# Mutating a nanobody against a bacterial immunity protein

The target was a bacterial Immunity protein 40 domain-containing protein.

Target sequence: MKSLLSYLDFPLEDGKPLSEINPGSDDIALTIKDVLHVLNILNKNQVAILGGEIFSEKENGKLVYAYQFWGDGQEFHCLDWYCDKTDYETQEDYVKRSYDIAKDSIKIANDVAKRLGKRCYVAIYI

Starting nanobody, numbered sequentially along the chain: EVQLVESGGGVVQPGRSLRLSCAASGFTSIRRRTHWVRQAPGKGLEWIGNILFSGITNYNPSLKSLVTISRDDSTNTLYLQMNSLRAEDTAIYYCARRERTISIGFSIGSLDSWGKGTLVTVSS

Predicted starting complex, target first:
């Protein structure tokens, strides 16, 4: 399976490695601008988006899960999203739907972050 | 349809350990955020912890020293390791998920995809 980084052909704006909070991870939390660009590349390469998670940044610049920072615990436990393939869709339809769901989910997370005055980072999983 | 199936329950003596399993079937990935929840006889639901898509685990602070959640992506299976079991750990244990997209707010009652549960009885 190719890593997310193998699809990139442009310099990332200011991503944060998930190894900061999950040792051994090869994943990266992307800015909103970068993740939207990456989604377009993945879609053109027919790569489905299995899901994603929302992160934020403490005042000291450290990466933190959004649900741990944006509220009183449990109210933000549902900031991640997923998109499983169904029995009845083609791979092409699945990729399209996974892109649409990811884009919508990222918009919701960004809107929440803006209301709270917080930075928003997104990890996507392929 | 996606189905979560718990197993590994049974009768166990106090002080012993037990590992429960949660298998995901269908097209769903065990990598999705999944929660362990338990319900003791005559009690409400108690959140044990979860595992995130990234693999990071979070625990109910009152249970953190007694439980460990882990995942095996190759077998599409989630585990709950429980140590030093006591009579108050007698409960039906569930794995559960939320189906919704990102939203503000979460309660244990909003989990909407549940297994049938597995009974753990801790008795001498």
């Amino acid at each position: 399976m190719k890593s997310l980084l193998s699809y990139l052909d442009f310099p990332l704006e200011d991503g944060k490695p998930l190894s900061e909070i999950n040792p051994g991870s090869d994943d990266i939390a992307l800015t909103i601008k970068d993740v939207l660009h990456v989604l377009n590349i993945l879609n053109k390469n027919q790569v489905a988006i299995l899901g994603g998670e929302i992160f934020s940044e403490k005042e000291n610049g450290k990466l933190v899960y959004a649900y741990q920072f944006w509220g009183d615990g449990q109210e933000f436990h549902c900031l991640d999203w997923y998109c499983d393939k169904t029995d009845y869709e083609t791979q092409e339809d699945y990729v399209k739907r996974s892109y649409d769901i990811a884009k919508d989910s990222i918009k919701i997370a960004n809107d929440v972050a803006k209301r709270l005055g917080k930075r928003c980072y997104v990890a996507i999983y392929i | 349809e996606v189905q979560l199936v718990e197993s590994g329950g049974g009768v166990v003596q106090p002080g012993r350990s037990l590992r429960l399993s949660c298998a995901a079937s269908g097209f769903t990935s065990i990598r999705r955020r999944t929660h362990w929840v338990r319900q003791a006889p005559g009690k409400g639901l108690e959140w044990i912890g979860n595992i995130l898509f990234s693999g990071i685990t979070n625990y109910n602070p009152s249970l953190k020293s007694l439980v460990t959640i882990s995942r095996d992506d190759s077998t599409n299976t989630l585990y709950l390791q429980m140590n030093s079991l006591r009579a108050e750990d007698t409960a039906i244990y569930y794995c559960a998920r939320r189906e919704r997209t990102i939203s503000i707010g979460f309660s244990i009652g909003s989990l909407d995809s549940w297994g049938k549960g597995t009974l753990v009885t801790v008795s001498s």

Every structure and outcome here reflects how a predictive model saw the interface, not a laboratory measurement.

## 1. R31N, R32F, R33L and I104M

The first mutant replaced three CDR1 arginines and a CDR3 isoleucine. Arg31 had no regular partner, Arg32 engaged the target's Tyr82 and Asp84, Arg33 formed a salt bridge with target Asp80, and Ile104 rested against target Val112.

Predicted binding was weaker than the starting design's. The mutant could not be placed reliably on the target. Removing positive charges beside aspartates may have hurt, but no single mutation could be blamed.

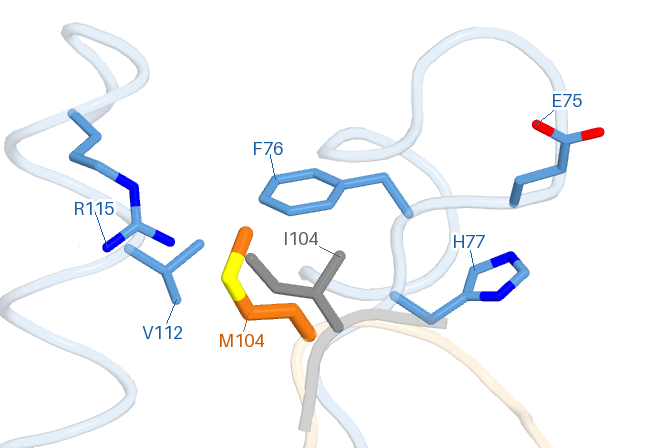
I104M, with the old side chain in gray, the new one in orange, and target residues including Phe76 and Val112 in blue. Here and below, any dashes link polar atoms that lie close in one sampled model; the discussion ignores those that don't recur across predictions.

## 2. S54T, I56V, S103N and F106Y

In CDR2, Ser54 hydrogen-bonded to the target's Asn22, Glu53 and Tyr65, and Ile56 lay against Asn22 and Tyr65. In CDR3, Ser103 paired backbones with target Cys78, while Phe106 touched target His77 and Cys78.

On this prediction, the four mutations would weaken binding. No dependable arrangement emerged, so contacts could not explain why these fairly conservative swaps did harm.

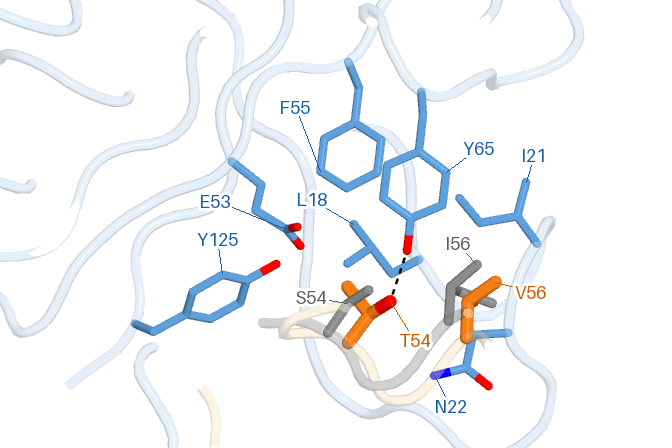
S54T and I56V, shown with target Asn22, Glu53 and Tyr65.

## 3. T101E

Thr101, in CDR3, only grazed the target's Asp80. The bottom line on T101E was improved predicted binding, and this mutant became the parent sequence.

Glu101 formed a salt bridge with target Arg97, lay against target Tyr82 and Ile101, and paired backbones with Tyr82. Nearby, the binder's Ser103 gained backbone pairing with target Asp80, while CDR2 traded some tyrosine contacts for target Phe55. Glutamate probably supplied both the reach and the charge to meet Arg97, settling the loop along the target's strand.

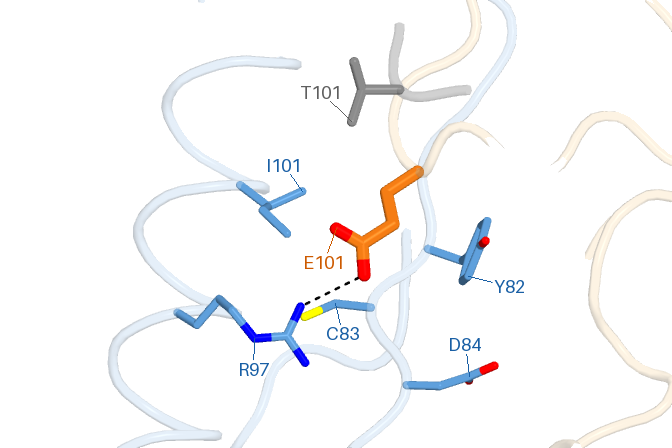
T101E beside target Tyr82, Arg97 and Ile101, with the old binder laid onto the new pose.

## 4. F53Y and R100S

Phe53, in CDR2, nestled against the target's Leu50, Glu53 and Tyr125, with a backbone hydrogen bond to Glu53. Arg100, in CDR3, merely brushed target Tyr82.

The double mutant was predicted to bind more loosely than the parent sequence. Its position was uncertain. Tyrosine's hydroxyl might suit that partly hydrophobic site poorly, though R100S could also have been responsible.

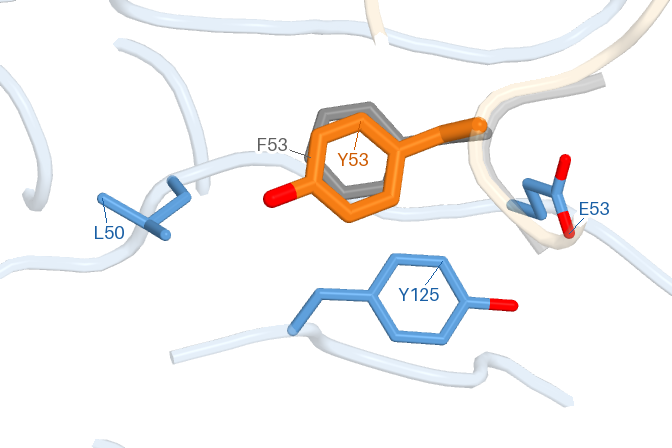
F53Y among target Leu50, Glu53 and Tyr125.

## 5. S54G, G55S, E101P and F106S

The binder's Ser54 hydrogen-bonded to target Asn22 and Glu53, and its Gly55 skimmed Asn22. In CDR3, Glu101 held target Tyr82 and Arg97, while Phe106 now leaned on target Tyr67.

The computed consequence was greatly weakened binding, with no trustworthy pose to inspect. Proline lacks both a negative charge and a backbone amide hydrogen, making E101P a plausible but unproven culprit.

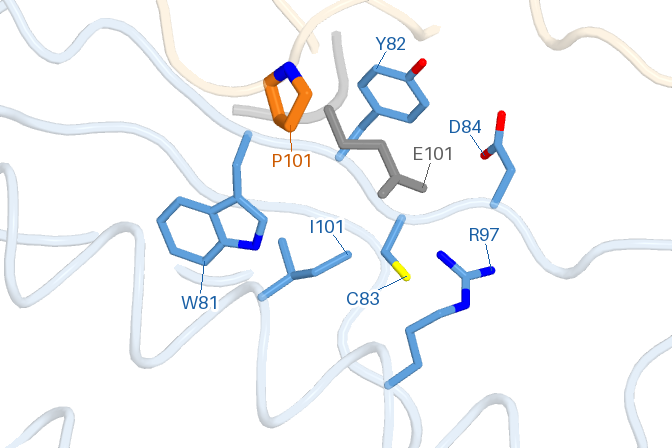
E101P near target Tyr82 and Arg97, with the mutant laid onto the earlier design's pose.

## 6. F53K

This mutation put lysine in place of the binder's Phe53, whose ring sat against target Leu50, Glu53 and Tyr125. Under F53K, predicted affinity fell sharply.

The model found no convincing placement. Although target Glu53 offered an opposite charge, the site apparently preferred a nonpolar ring, a reading that also fitted the mutant containing F53Y.

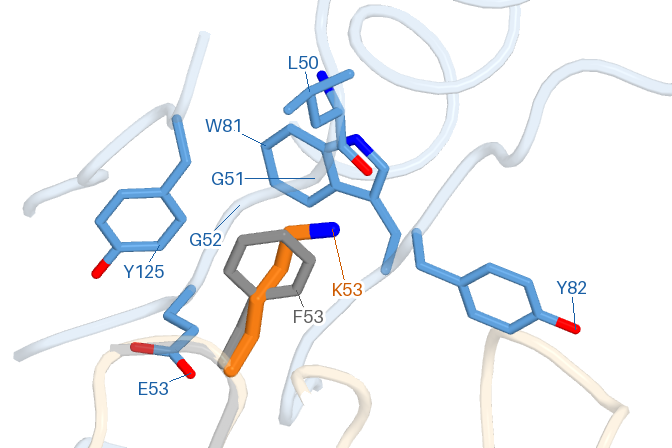
F53K near target Leu50, Glu53 and Tyr125, with the mutant laid onto the earlier design's pose.

## 7. I56L, R98E, E101G and S103G

The binder's Ile56 contacted target Ile21, Asn22 and Phe55, while its Arg98 had no consistent partner. Further along CDR3, Glu101 engaged target Tyr82 and Arg97, and Ser103 paired backbones with target Asp80.

Modelled binding was weaker than that of the parent sequence. Leu56 shifted to target Tyr65, and Glu98 and both glycines made only glancing contact. Losing the Arg97 salt bridge and the backbone pairing probably mattered, though the individual effects were not separated.

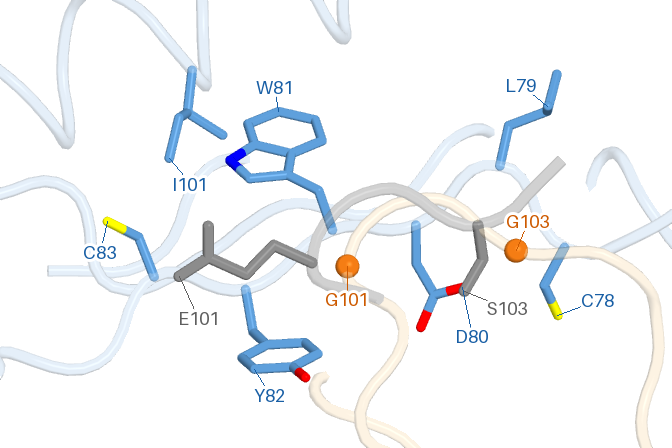
E101G and S103G alongside target Cys78 through Cys83.

## 8. R33Q and I104V

Arg33, in CDR1, formed a salt bridge with target Asp80, and Ile104, in CDR3, touched target Ile108. According to the prediction, this pair would strengthen binding, and the mutant became the parent sequence.

Gln33 hydrogen-bonded to target Asp80 and met Cys78, while Val104 fitted against target Leu79 as well as Ile108. A neutral polar group apparently sufficed at position 33, and the smaller valine may have sat better between loop and helix. Either could have supplied the gain.

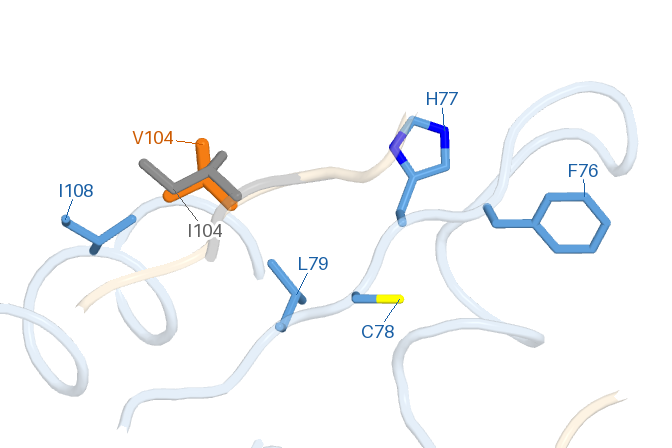
I104V with target Cys78, Leu79 and Ile108.

## 9. L52K

Leu52, in CDR2, lay against the target's Glu53 and Tyr65. With L52K, the nanobody was expected to be a looser binder than the parent sequence.

Lys52 nevertheless kept those neighbors, reached target Tyr67 and formed a salt bridge with target Asp80, although the binder's Ser54 lost contact with target Tyr125. These contacts did not readily explain the decline; partly burying a charge may have cost more than the bridge returned.

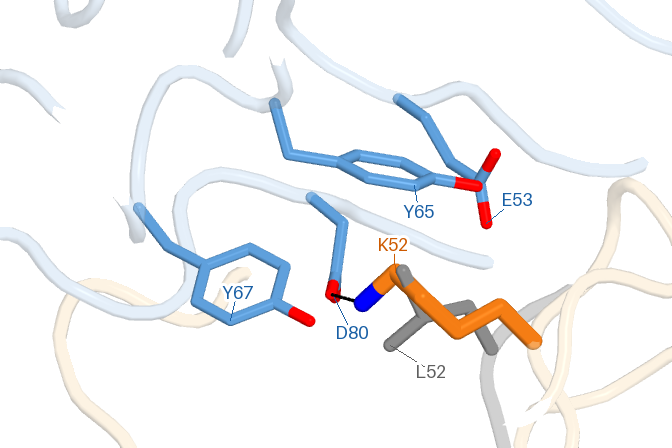
L52K among target Glu53, Tyr65, Tyr67 and Asp80.

## 10. S103R

The binder's Ser103 hydrogen-bonded to the backbone of target Cys78 and paired its own backbone with target Asp80. The predicted consequence of S103R was much weaker binding.

Arg103 made neither bond and only skimmed target Cys78 and Leu79. The binder's Glu101 also lost its backbone pairing with target Tyr82, suggesting that the long, charged side chain pushed CDR3 off the strand.

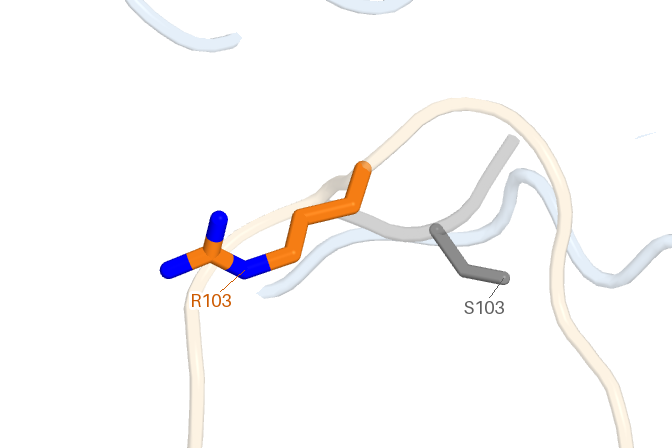
S103R, with the old binder laid onto the new pose and no target residue close enough to draw.

## 11. R98K

In the current parent sequence, Arg98 of CDR3 formed a salt bridge with target Asp80. Under R98K, computed affinity went down.

Lys98 made only marginal contact with target Asp80 and Tyr82, and the binder's Val104 lost its hold on target Ile108. Positive charge alone seemed insufficient: the bridge probably depended on arginine's longer reach and broad guanidinium group.

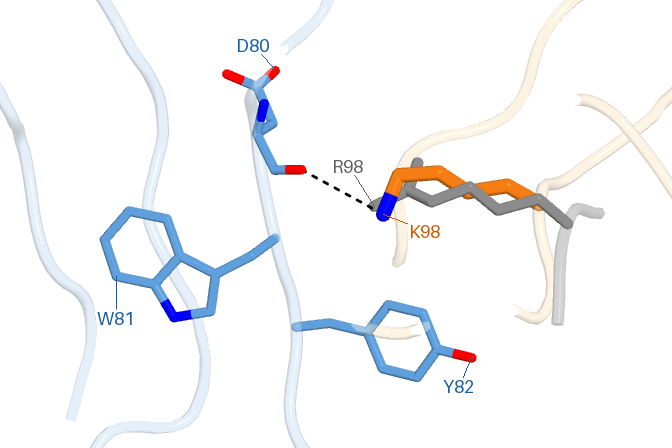
R98K facing target Asp80, Trp81 and Tyr82.

## 12. S103Y

Here tyrosine replaced the binder's Ser103, which bonded to the backbones of target Cys78 and Asp80. The mutant's predicted binding was weaker than that of the parent sequence.

Tyr103 kept the backbone pairing with Asp80 but lost the bond to Cys78. Bulk again seemed unwelcome, and the surviving pairing may explain why tyrosine cost less than arginine.

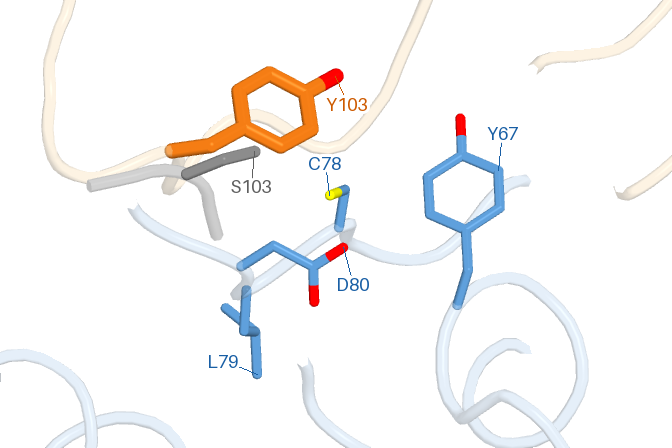
S103Y with target Tyr67, Cys78 and Asp80.

## 13. R100K, S103G, G105Y and G109D

All four mutations lay in CDR3. Arg100 brushed target Tyr82, Ser103 bonded to target Cys78 and Asp80, Gly105 skimmed target Phe76 through Cys78, and Gly109 had no lasting contact.

On this prediction, the combination would make binding stronger, and it became the parent sequence. Gly103 retained the backbone pairing with target Asp80, Lys100 and Tyr105 touched the target only lightly, and Asp109 found no steady partner. The contacts left the gain unexplained. Glycine was evidently tolerated at 103, so mutant 7 may have suffered from its accompanying mutations.

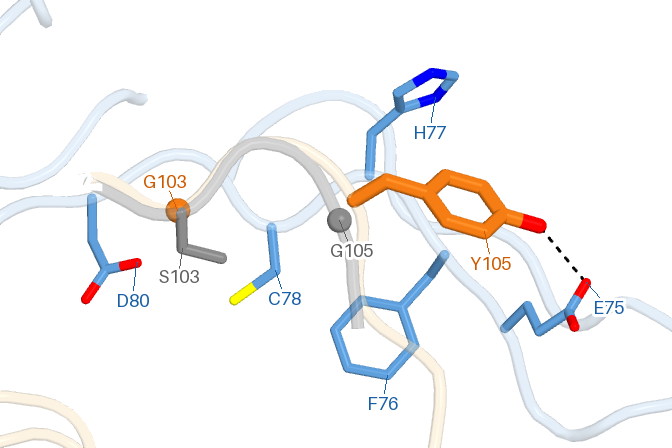
S103G and G105Y beside target Phe76, His77, Cys78 and Asp80.

## 14. Q33R, R98K, E101T and Y105G

This mutant combined R98K with three returns to starting residues. The binder's Gln33 and Arg98 both engaged target Asp80, its Glu101 held target Tyr82 and Arg97, and its Tyr105 grazed target Glu75 through Cys78.

The bottom line was far poorer predicted binding. Arg33 regained its salt bridge with Asp80, but Lys98 and Thr101 had no stable contacts, Gly105 stayed peripheral, and the binder's Gly103 lost its backbone pairing. The earlier single mutants pointed to R98K and E101T as likely contributors.

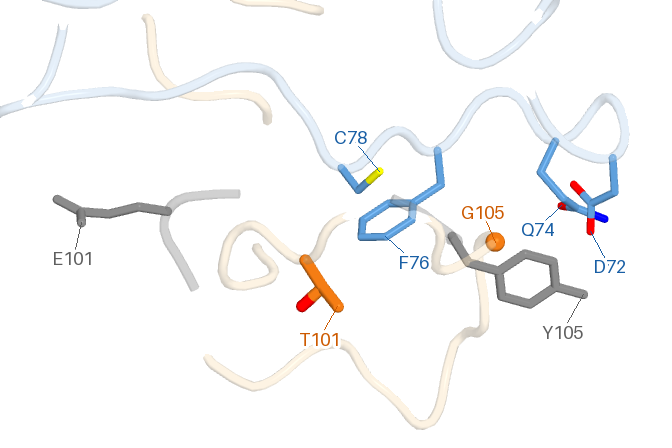
E101T and Y105G with target Gln74, Phe76 and Cys78, the old binder laid onto the new pose.

## 15. S54Y and F106I

Ser54, in CDR2, hydrogen-bonded to target Asn22 and Glu53 and touched Tyr125. Phe106, in CDR3, now rested on target Phe76 and paired backbones with it. The resulting nanobody was modelled as a far looser binder than the parent sequence.

Tyr54 reached target Leu18 and Asp27 but gave up serine's hydrogen bonds, and neighboring Phe53 lost target Leu50. Ile106 still touched Phe76, without the backbone pairing. New contacts elsewhere apparently did not compensate, and either mutation could have driven the drop.

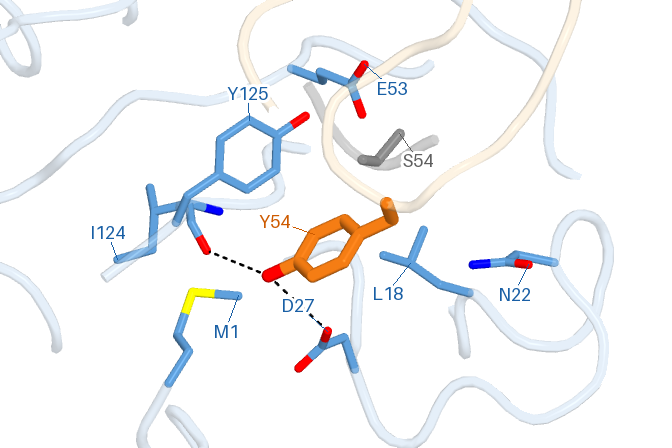
S54Y among target Leu18, Asn22, Asp27, Glu53 and Tyr125.

## What this target wants from a binder

The best design was mutant 13, predicted to bind far better than the start. It carried R33Q, R100K, T101E, S103G, I104V, G105Y and G109D.

Final sequence: EVQLVESGGGVVQPGRSLRLSCAASGFTSIRRQTHWVRQAPGKGLEWIGNILFSGITNYNPSLKSLVTISRDDSTNTLYLQMNSLRAEDTAIYYCARREKEIGVYFSIDSLDSWGKGTLVTVSS

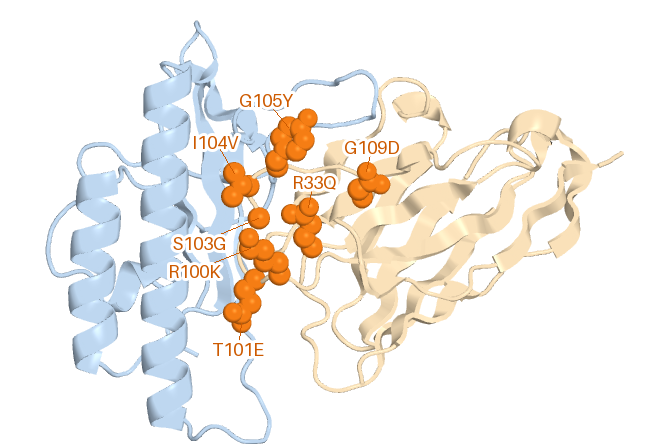
The final complex, with the target in pale blue, the binder in pale orange, and side chains that differ from the start as orange spheres.

The predictions favored a CDR3 lying backbone to backbone with the target, pairing binder positions 101, 103, 104 and 106 with target Tyr82, Asp80, Cys78 and Phe76. Single mutations supported glutamate at 101 to reach target Arg97, arginine at 98 to meet target Asp80, and a small residue at 103. In CDR2, they supported hydrophobic Leu52 and Phe53 over lysine, the former against target Tyr65 and the latter against target Leu50 and Tyr125.

Combined mutations gave more tentative support to glutamine at 33, a small hydrogen-bonding serine at 54, valine at 104 and phenylalanine at 106. The predictions argued against lysine in the hydrophobic CDR2 positions, even when it added a salt bridge, and against bulk at 103 or other changes that broke CDR3's backbone pairing with the target.